# Exploring a minibinder for Vibrio molybdenum cofactor guanylyltransferase

The target is molybdenum cofactor guanylyltransferase from Vibrio. Its site combines a helix bearing leucines and a lysine with neighboring loops and strands that offer tyrosines and more charged groups.

Target sequence: MISWVILAGGQASRMGGKDKGLLIYKTRPLIEHSLKPFTQQQFPVFINANRNFGFYSDYAPVIRDLIPGFYGPLAGIHAGLSQLETEWVGFIPCDSPYISEDFVSRMSAEIHKPADILVAYDGNIVQPVFSLWNRRILPQLESFLQNGDRKMKLFLLQCDTRYIDFSDSPSLFINLNTPDELSNNEADQL

Starting binder, 64 residues: NKLVRIFRRQGRMMVRENIALIKRIEESAEKGDLEGLEQARDKLEDNIEIMADFEEIFAKEKKQ

Predicted complex (target, then binder):
Amino acid sequence: MISWVILAGGQASRMGGKDKGLLIYKTRPLIEHSLKPFTQQQFPVFINANRNFGFYSDYAPVIRDLIPGFYGPLAGIHAGLSQLETEWVGFIPCDSPYISEDFVSRMSAEIHKPADILVAYDGNIVQPVFSLWNRRILPQLESFLQNGDRKMKLFLLQCDTRYIDFSDSPSLFINLNTPDELSNNEADQL
Amino acid sequence: NKLVRIFRRQGRMMVRENIALIKRIEESAEKGDLEGLEQARDKLEDNIEIMADFEEIFAKEKKQ
């Protein structure tokens, strides 16, 4: 069984510290675009957020980080693995509005193969935040964080991580990081 | 052994990604895309440091 978490708790330094999930893209908040692939799915869906709880809770149940003062994607992943009860927990970022139902289905289909973590790659670049984690990895993650390490890719290298090939759909992983990217992509629709 | 297989798998993926990043740096430079060049360079530098850190961890785990 799988739960999915949209990571909306990260820092947005290129956006002036704004909460990316609230930013408007094509007349809708980014978080709404990230939720779209799950409307036809049977998976429990959660939002990891550390602010704007009233806003996010209108969309899905909110889970907060458990580690005080830490602002990386591993904090949201740790929160999901710690607080959710399904064997597998999936993660996607809130700033990638092009995620599809096909992505969710293809990643979810891989949980029967031996691995601790499944990570997407676009054929060239690994996409660490687009991943499925088995909850059994939680003690190893906690040890990694207790040692002061924070780099997600370093953790993934040490685990039995398998990579899922999305070279046929690299546009799924496009993210919107700056105001210019949000504006430019709106113009493409006209 | 499992540890060696993980090390090899991770190494192959990191090298593949680094090659792609080098190509992206070249393409960005040709187009005058300074932001894209800087982003790709930063990821490449991070990957190299991470690979060095991972090699140290792997060497210690073999001895422990």

Binder helix 1 runs across the target's strands and loops, while helix 2 lies against the target's helix. Three-digit residue numbers belong to the target, and the rest to the binder unless stated. Each trial modifies the incumbent, the best design so far. All structures and binding effects are computed rather than measured, and may be mistaken.

## Trial 1: Ile50 to Leu

Q: Ile50, in helix 2, rests against Lys153 and Leu154. What happens with its isomer, leucine?

A: The variant scores below the incumbent. Leucine keeps both partners, but Met14, Asp53 and Phe54 lose packing while Arg16 and Glu17 gain some. The different branching may shift the surrounding fit.

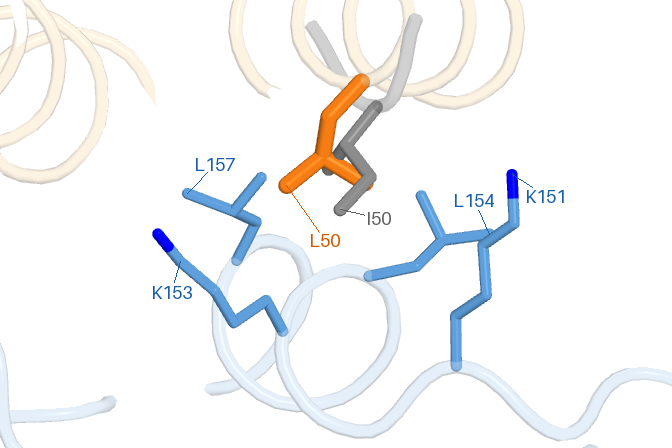
Ile50 to Leu near Lys153 and Leu154, with the old side chain gray, the new one orange and target residues blue. The close-ups each come from a single predicted structure, whose polar contacts are dashed; some don't hold up in repeat predictions, and the text doesn't count them.

## Trial 2: Glu49 to Pro

Q: Glu49, in helix 2, forms a salt bridge with Lys151. How does proline compare?

A: It is predicted to destabilize the complex greatly. The bridge disappears, as does Glu17's hydrogen bond to Val126. Lacking a backbone NH, proline probably also disturbs the helix.

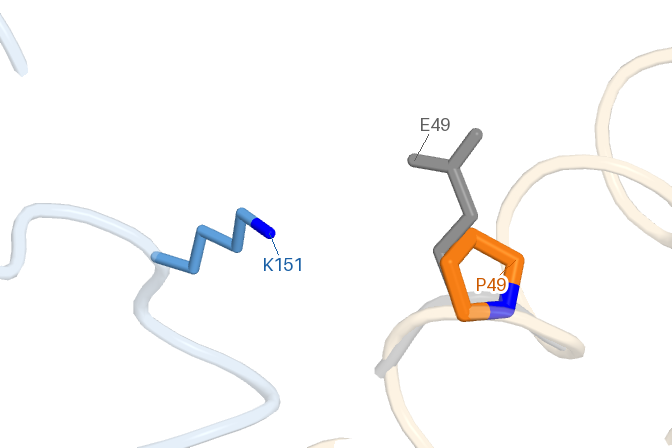
Glu49 to Pro beside target Lys151.

## Trial 3: Gln10 to Gly

Q: Gln10, in helix 1, touches Leu157 and Tyr163, and hydrogen-bonds to that tyrosine and the backbones of Leu156 and Cys159. What does glycine do here?

A: It gives a better predicted binder, which becomes the incumbent. Gly10 only grazes Leu157 and Tyr163, but Arg16 now settles against Tyr121 and Asn124. Removing bulk may let the helix seat better, outweighing the lost hydrogen bonds.

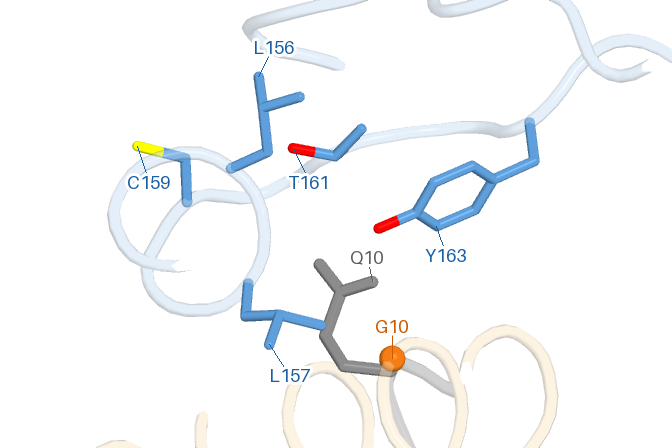
Gln10 to Gly among target Leu156, Leu157, Cys159 and Tyr163.

## Trial 4: Ala20 to Thr

Q: Ala20, in helix 1, sits against the loop residue Asn124. How does threonine fare?

A: The replacement is computed to be unfavorable. Threonine adds a hydrogen bond to Asn124 and reaches Ile125, but Arg16 leaves Asn124 and trades its Gly123 backbone hydrogen bond for one to Tyr121. The branched side chain may crowd this loop.

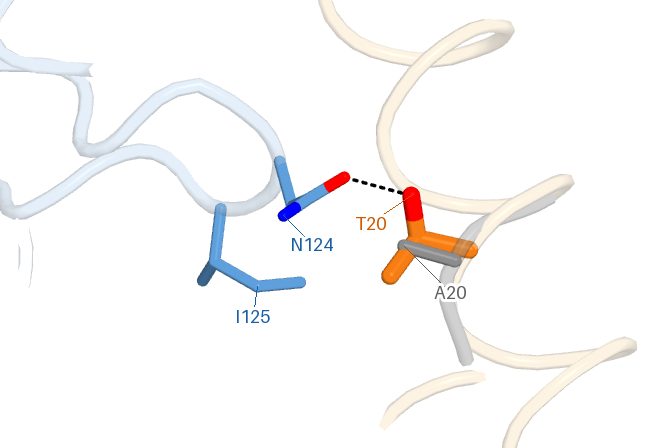
Ala20 to Thr beside target Asn124 and Ile125.

## Trial 5: Arg8 to Asn, Arg24 to Lys, Phe54 to Leu

Q: In helix 1, Arg8 has no lasting target contact and Arg24 brushes Ile125. In helix 2, Phe54 covers Leu157 and Gln158. What comes of replacing all three?

A: The variant scores about level with the incumbent, which stays. Asn8 and Lys24 have no steady partners, while Leu54 meets Leu154 and Leu157, plausibly preserving the hydrophobic cover.

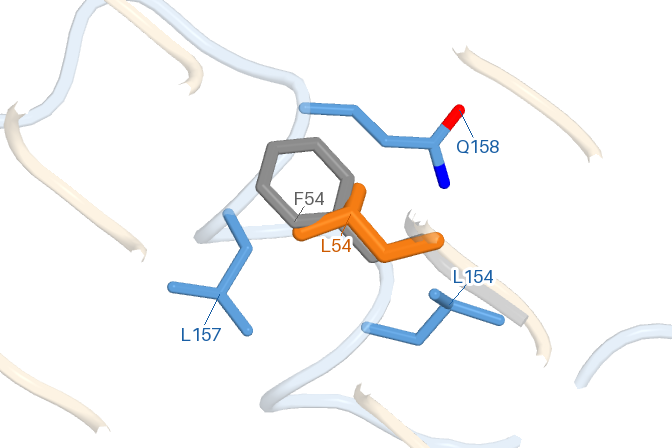
Phe54 to Leu with target Leu154, Leu157 and Gln158.

## Trial 6: Gly10 to Met, Arg16 to Val, Gln39 to Ile

Q: Gly10 skims Leu157 and Tyr163, Arg16 in helix 1 engages Tyr121, Gly123 and Asn124, and Gln39 in helix 2 grazes the target's Arg14. How does this combination do?

A: It is a far poorer predicted binder, with no reliable placement on the target. Renewed bulk at position 10 and the loss of arginine are both suspects.

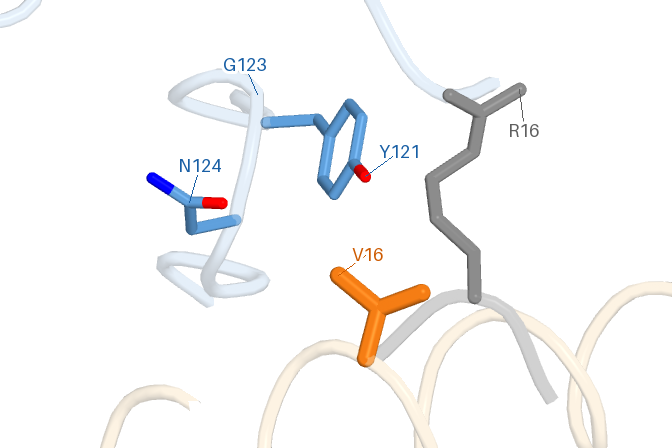
Arg16 to Val with target Tyr121, Gly123 and Asn124.

## Trial 7: Arg5 to Glu, Arg16 to Ala, Glu61 to His

Q: Arg5, in helix 1, brushes Asp160, Arg16 holds Tyr121 and the adjoining loop, and Glu61, in helix 2, has no regular partner. What is the joint effect?

A: The design scores below the incumbent. Glu5 and His61 make no lasting contact, and Ala16 scarcely reaches Asn124. Losing Arg16's interactions is a likely cause, though not isolated here.

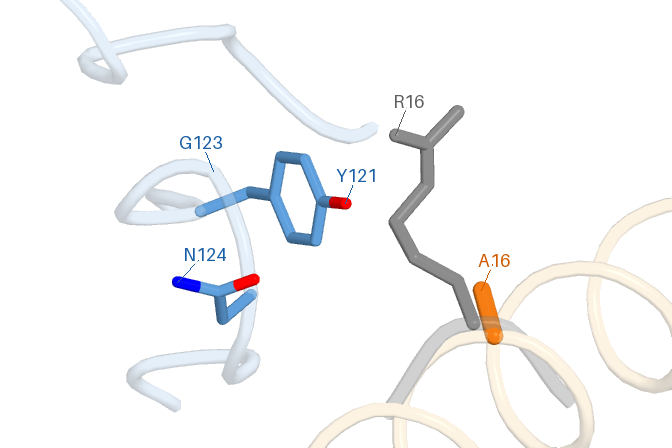
Arg16 to Ala near target Tyr121, Gly123 and Asn124.

## Trial 8: Glu17 to Asp

Q: Glu17, in helix 1, lies against Ile125, hydrogen-bonds to the Val126 backbone and forms a salt bridge with Lys153. What does a shorter acid do?

A: It is computed to be strongly unfavorable. Asp17 keeps these interactions and adds packing against Val126, but Arg16 loses Gly123 and Asn124, and Leu21 loses Ile125. Reaching the same partners with a shorter side chain probably pulls the helix out of position.

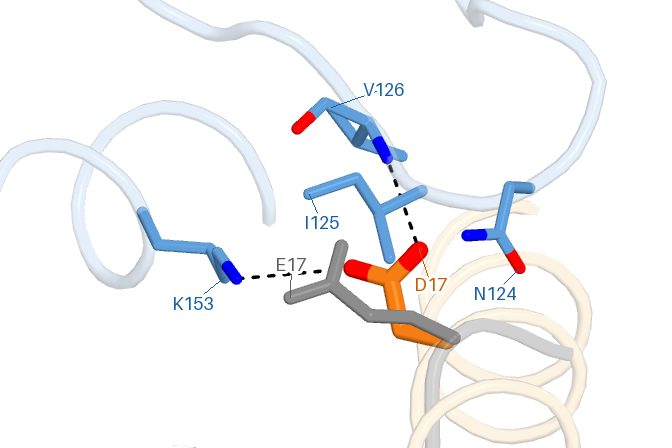
Glu17 to Asp among target Ile125, Val126 and Lys153.

## Trial 9: Met13 to Phe

Q: Met13, in helix 1, nestles against Tyr121 and Tyr163. How does an aromatic ring compare?

A: Phenylalanine is predicted to destabilize the complex. It keeps both tyrosines and adds Val126, while Arg16's hydrogen bond moves from Gly123 to Tyr121. The rigid ring may displace that neighbor.

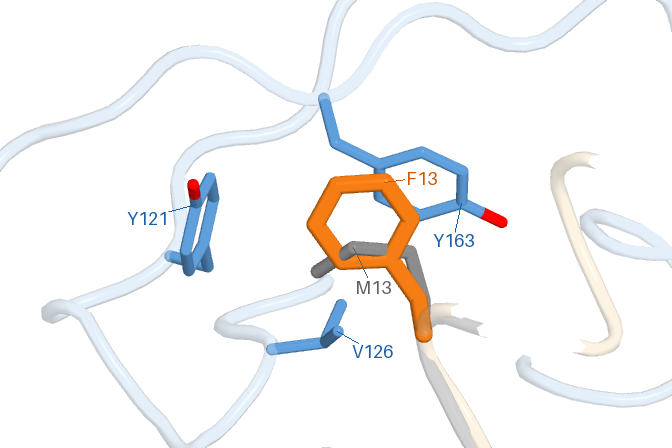
Met13 to Phe with target Tyr121, Val126 and Tyr163.

## Trial 10: Arg16 to Val

Q: Arg16 leans on Tyr121 and Asn124 and hydrogen-bonds to the Gly123 backbone. What does valine do on its own?

A: The result is a poorer predicted binder. Valine retains only Asn124, apparently lacking the reach and donor groups for the rest. The drop is smaller than in trial 6, suggesting that the other replacements there added harm.

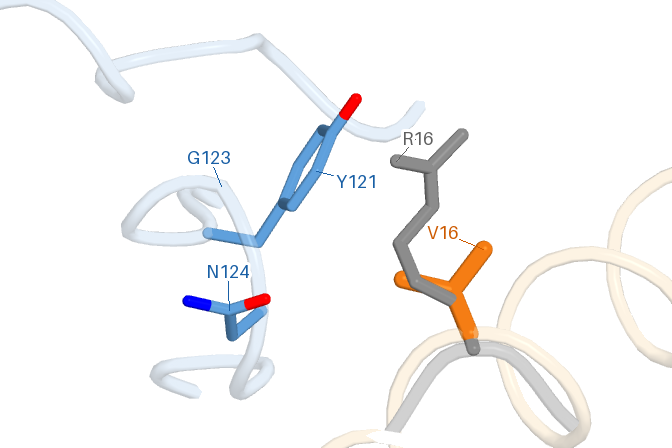
Arg16 to Val beside target Tyr121, Gly123 and Asn124.

## Trial 11: Gly11 to Thr, Met13 to Ile, Asp53 to Glu

Q: Gly11, in helix 1, has no steady partner, and Met13 meets both tyrosines. Asp53, in helix 2, pairs with Lys151 and touches Leu154. Where do these replacements lead?

A: The variant scores above the incumbent, and all three are carried forward. Ile13 adds Val126 to the tyrosines, Glu53 keeps its predecessor's contacts, and Thr11 stays off the interface. Isoleucine may fill the hydrophobic patch without disturbing Arg16 as phenylalanine does, but no single replacement can be credited.

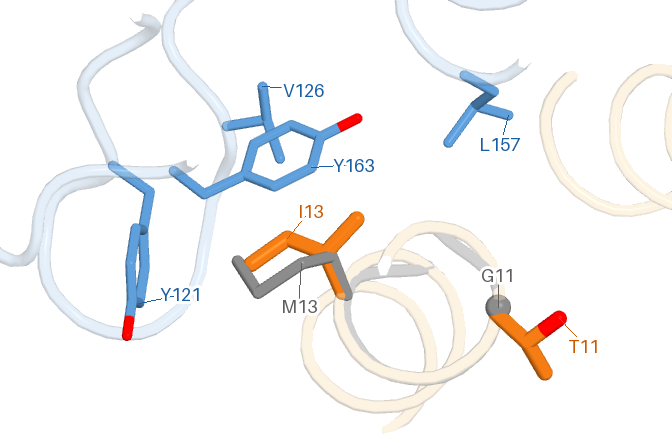
Met13 to Ile and Gly11 to Thr, with target Tyr121, Val126 and Tyr163.

## Trial 12: Ala20 to Ser

Q: Ala20 still rests on Asn124. What about serine?

A: The replacement is computed to be roughly neutral, and alanine stays. Serine makes the same contact. Taken with threonine's result, this suggests that size matters more here than a hydroxyl group.

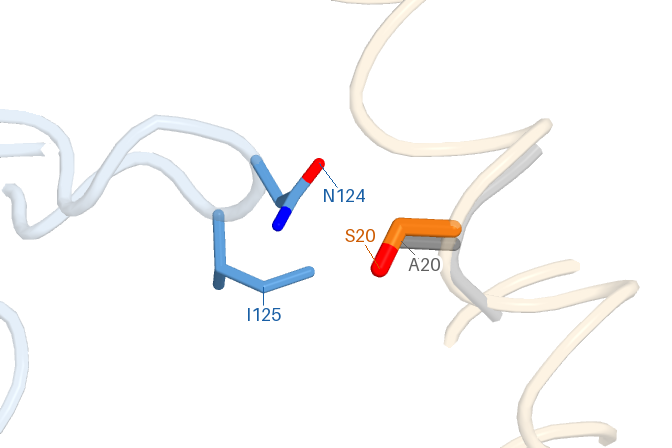
Ala20 to Ser near target Asn124 and Ile125.

## Trial 13: Ile6 to Phe, Arg9 to His, Ile57 to Gln

Q: In helix 1, Ile6 lies along Gln158, Cys159 and Asp160, while Arg9 pairs with Asp160, hydrogen-bonds to the Thr161 backbone and touches Arg162 and Tyr163. Ile57, in helix 2, meets Leu154. How does changing them turn out?

A: The design scores far below the incumbent. Phe6 loses Gln158, His9 keeps only Tyr163, and Gln57 merely brushes Gln158. Lys2 also lets go of Asp160, and Ile13 of Tyr121. Losing the salt bridges to Asp160 probably contributes.

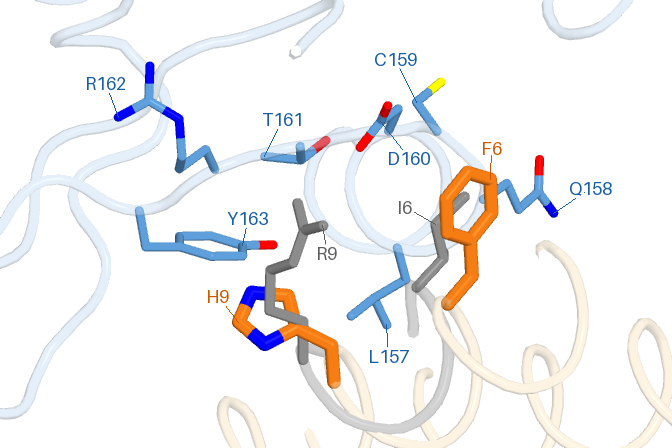
Ile6 to Phe and Arg9 to His along target Leu157 through Tyr163.

## Trial 14: Arg9 to Tyr, Gly10 to Ala, Glu17 to Ile

Q: Arg9 and Glu17 form salt bridges with Asp160 and Lys153 respectively, and Gly10 skims Leu157. What follows from these replacements?

A: Together they are computed to be highly unfavorable, and no dependable bound arrangement emerges. Removing both charged anchors is a plausible reason, and alanine's share is unknown.

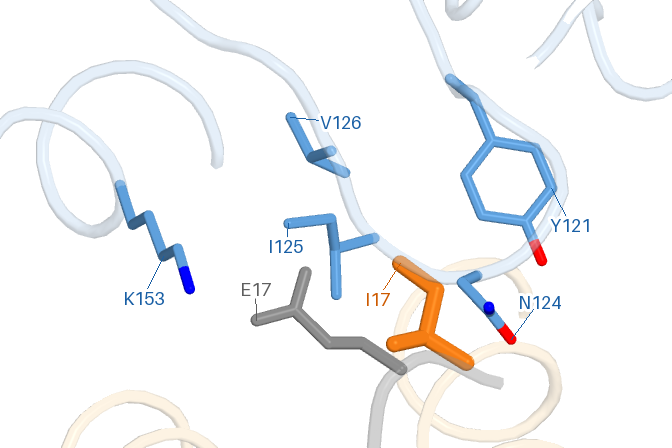
Glu17 to Ile with target Ile125, Val126 and Lys153.

## Trial 15: Ile50 to Val

Q: Ile50 contacts Lys153 and Leu154. How does the smaller valine compare?

A: It scores about the same and is not adopted. Valine keeps both partners, and Glu53 gains packing against Lys151. Unlike leucine, it shares isoleucine's branching next to the backbone, which may preserve the fit.

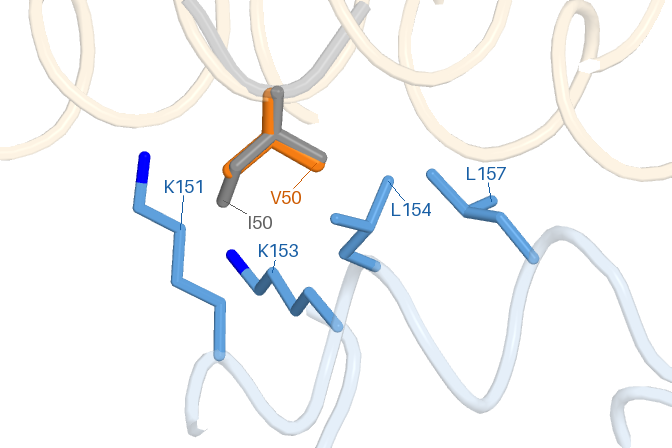
Ile50 to Val near target Lys151, Lys153 and Leu154.

## Trial 16: Gly10 to Leu, Glu17 to Lys, Glu53 to Lys

Q: Gly10 grazes Leu157, Glu17 pairs with Lys153, and Glu53 with Lys151. What do a leucine and two charge reversals bring?

A: They make a much poorer predicted binder whose position on the target is uncertain. The new lysines would likely repel the target's own, and leucine may add crowding.

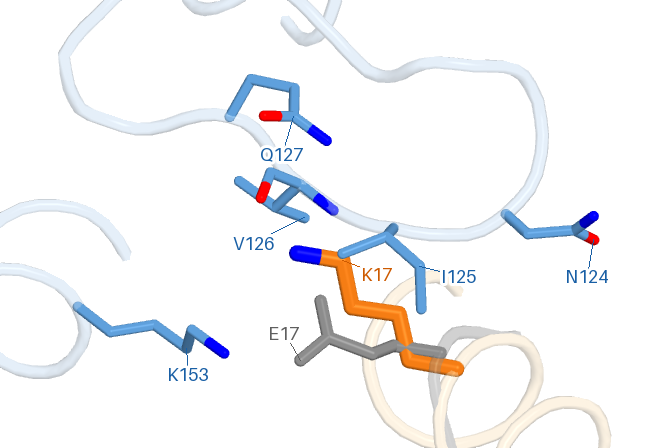
Glu17 to Lys, overlaid on the earlier design's pose, near target Ile125, Val126 and Lys153.

## Trial 17: Ile6 to Trp

Q: Ile6 fits against Gln158, Cys159 and Asp160. What is the effect of tryptophan?

A: It is predicted to destabilize the complex severely. Trp6 touches Gln158 and hydrogen-bonds to the Leu157 and Cys159 backbones, but Lys2 loses its salt bridge to Asp160 and Met14 loses Lys153. The large ring may push this end of the helix out of place.

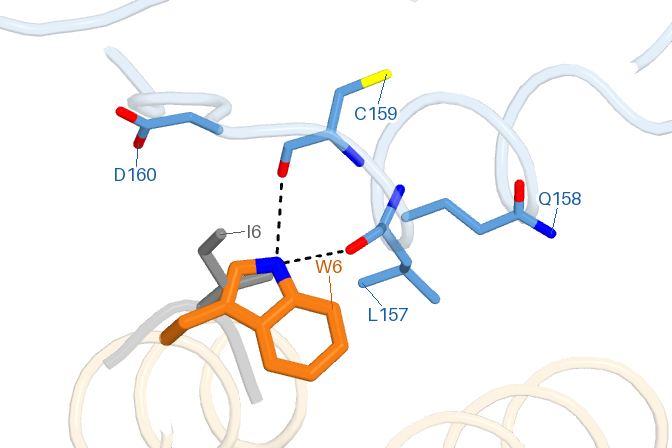
Ile6 to Trp beside target Leu157 through Asp160.

## Trial 18: Gly10 to Trp, Ile13 to Val, Glu17 to Ser

Q: Gly10 brushes Leu157, Ile13 covers Val126 and the tyrosines, and Glu17 links Ile125, Val126 and Lys153. How does this set fare?

A: It scores far below the incumbent and cannot be placed with confidence. Tryptophan may obstruct the helix while the shorter valine and serine give up contacts, but these effects cannot be separated.

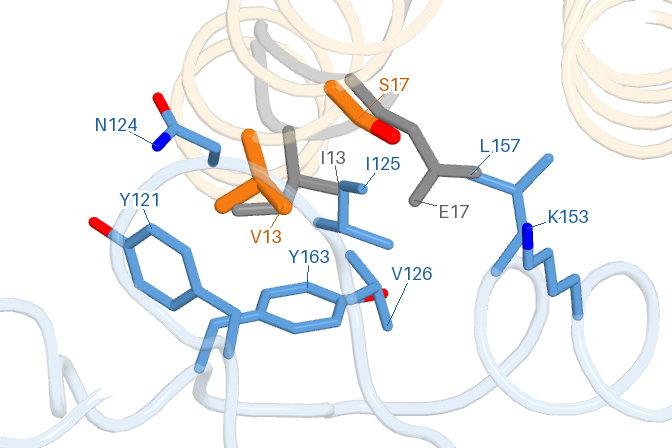
Ile13 to Val and Glu17 to Ser, with target Tyr121, Val126, Lys153 and Tyr163.

## The resulting design

The best design comes from trial 11 and carries Gln10 to Gly, Gly11 to Thr, Met13 to Ile and Asp53 to Glu. It is a far better predicted binder than the start, with a confidently modelled interface.

Final sequence: NKLVRIFRRGTRIMVRENIALIKRIEESAEKGDLEGLEQARDKLEDNIEIMAEFEEIFAKEKKQ

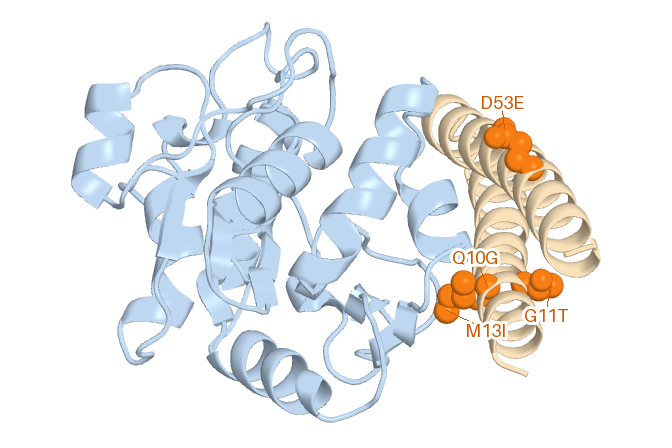
The final complex, with the target pale blue, the binder pale orange and side chains that differ from the start as orange spheres.

## What this target wants

The predictions favor long, charged side chains matched to the site: Lys2 and Arg9 for Asp160, Glu17 for Lys153 and the Val126 backbone, and Glu49 and an acid at position 53 for Lys151. Arg16 supplies the reach to the Gly123 backbone.

Between these anchors, they favor moderately sized hydrophobic groups: isoleucine at positions 6 and 13, and isoleucine or valine at 50. Met14, Phe54 and Ile57 cover the target's helix, with leucine apparently tolerated at 54. Small residues suit the close approaches, with glycine at 10 and alanine or serine at 20.

The predictions argue against large aromatics at positions 6 and 13, leucine at 50, proline at 49, and shortening Arg16 or Glu17. A new local contact is often computed to be a poor trade when it unsettles interactions elsewhere along the helix.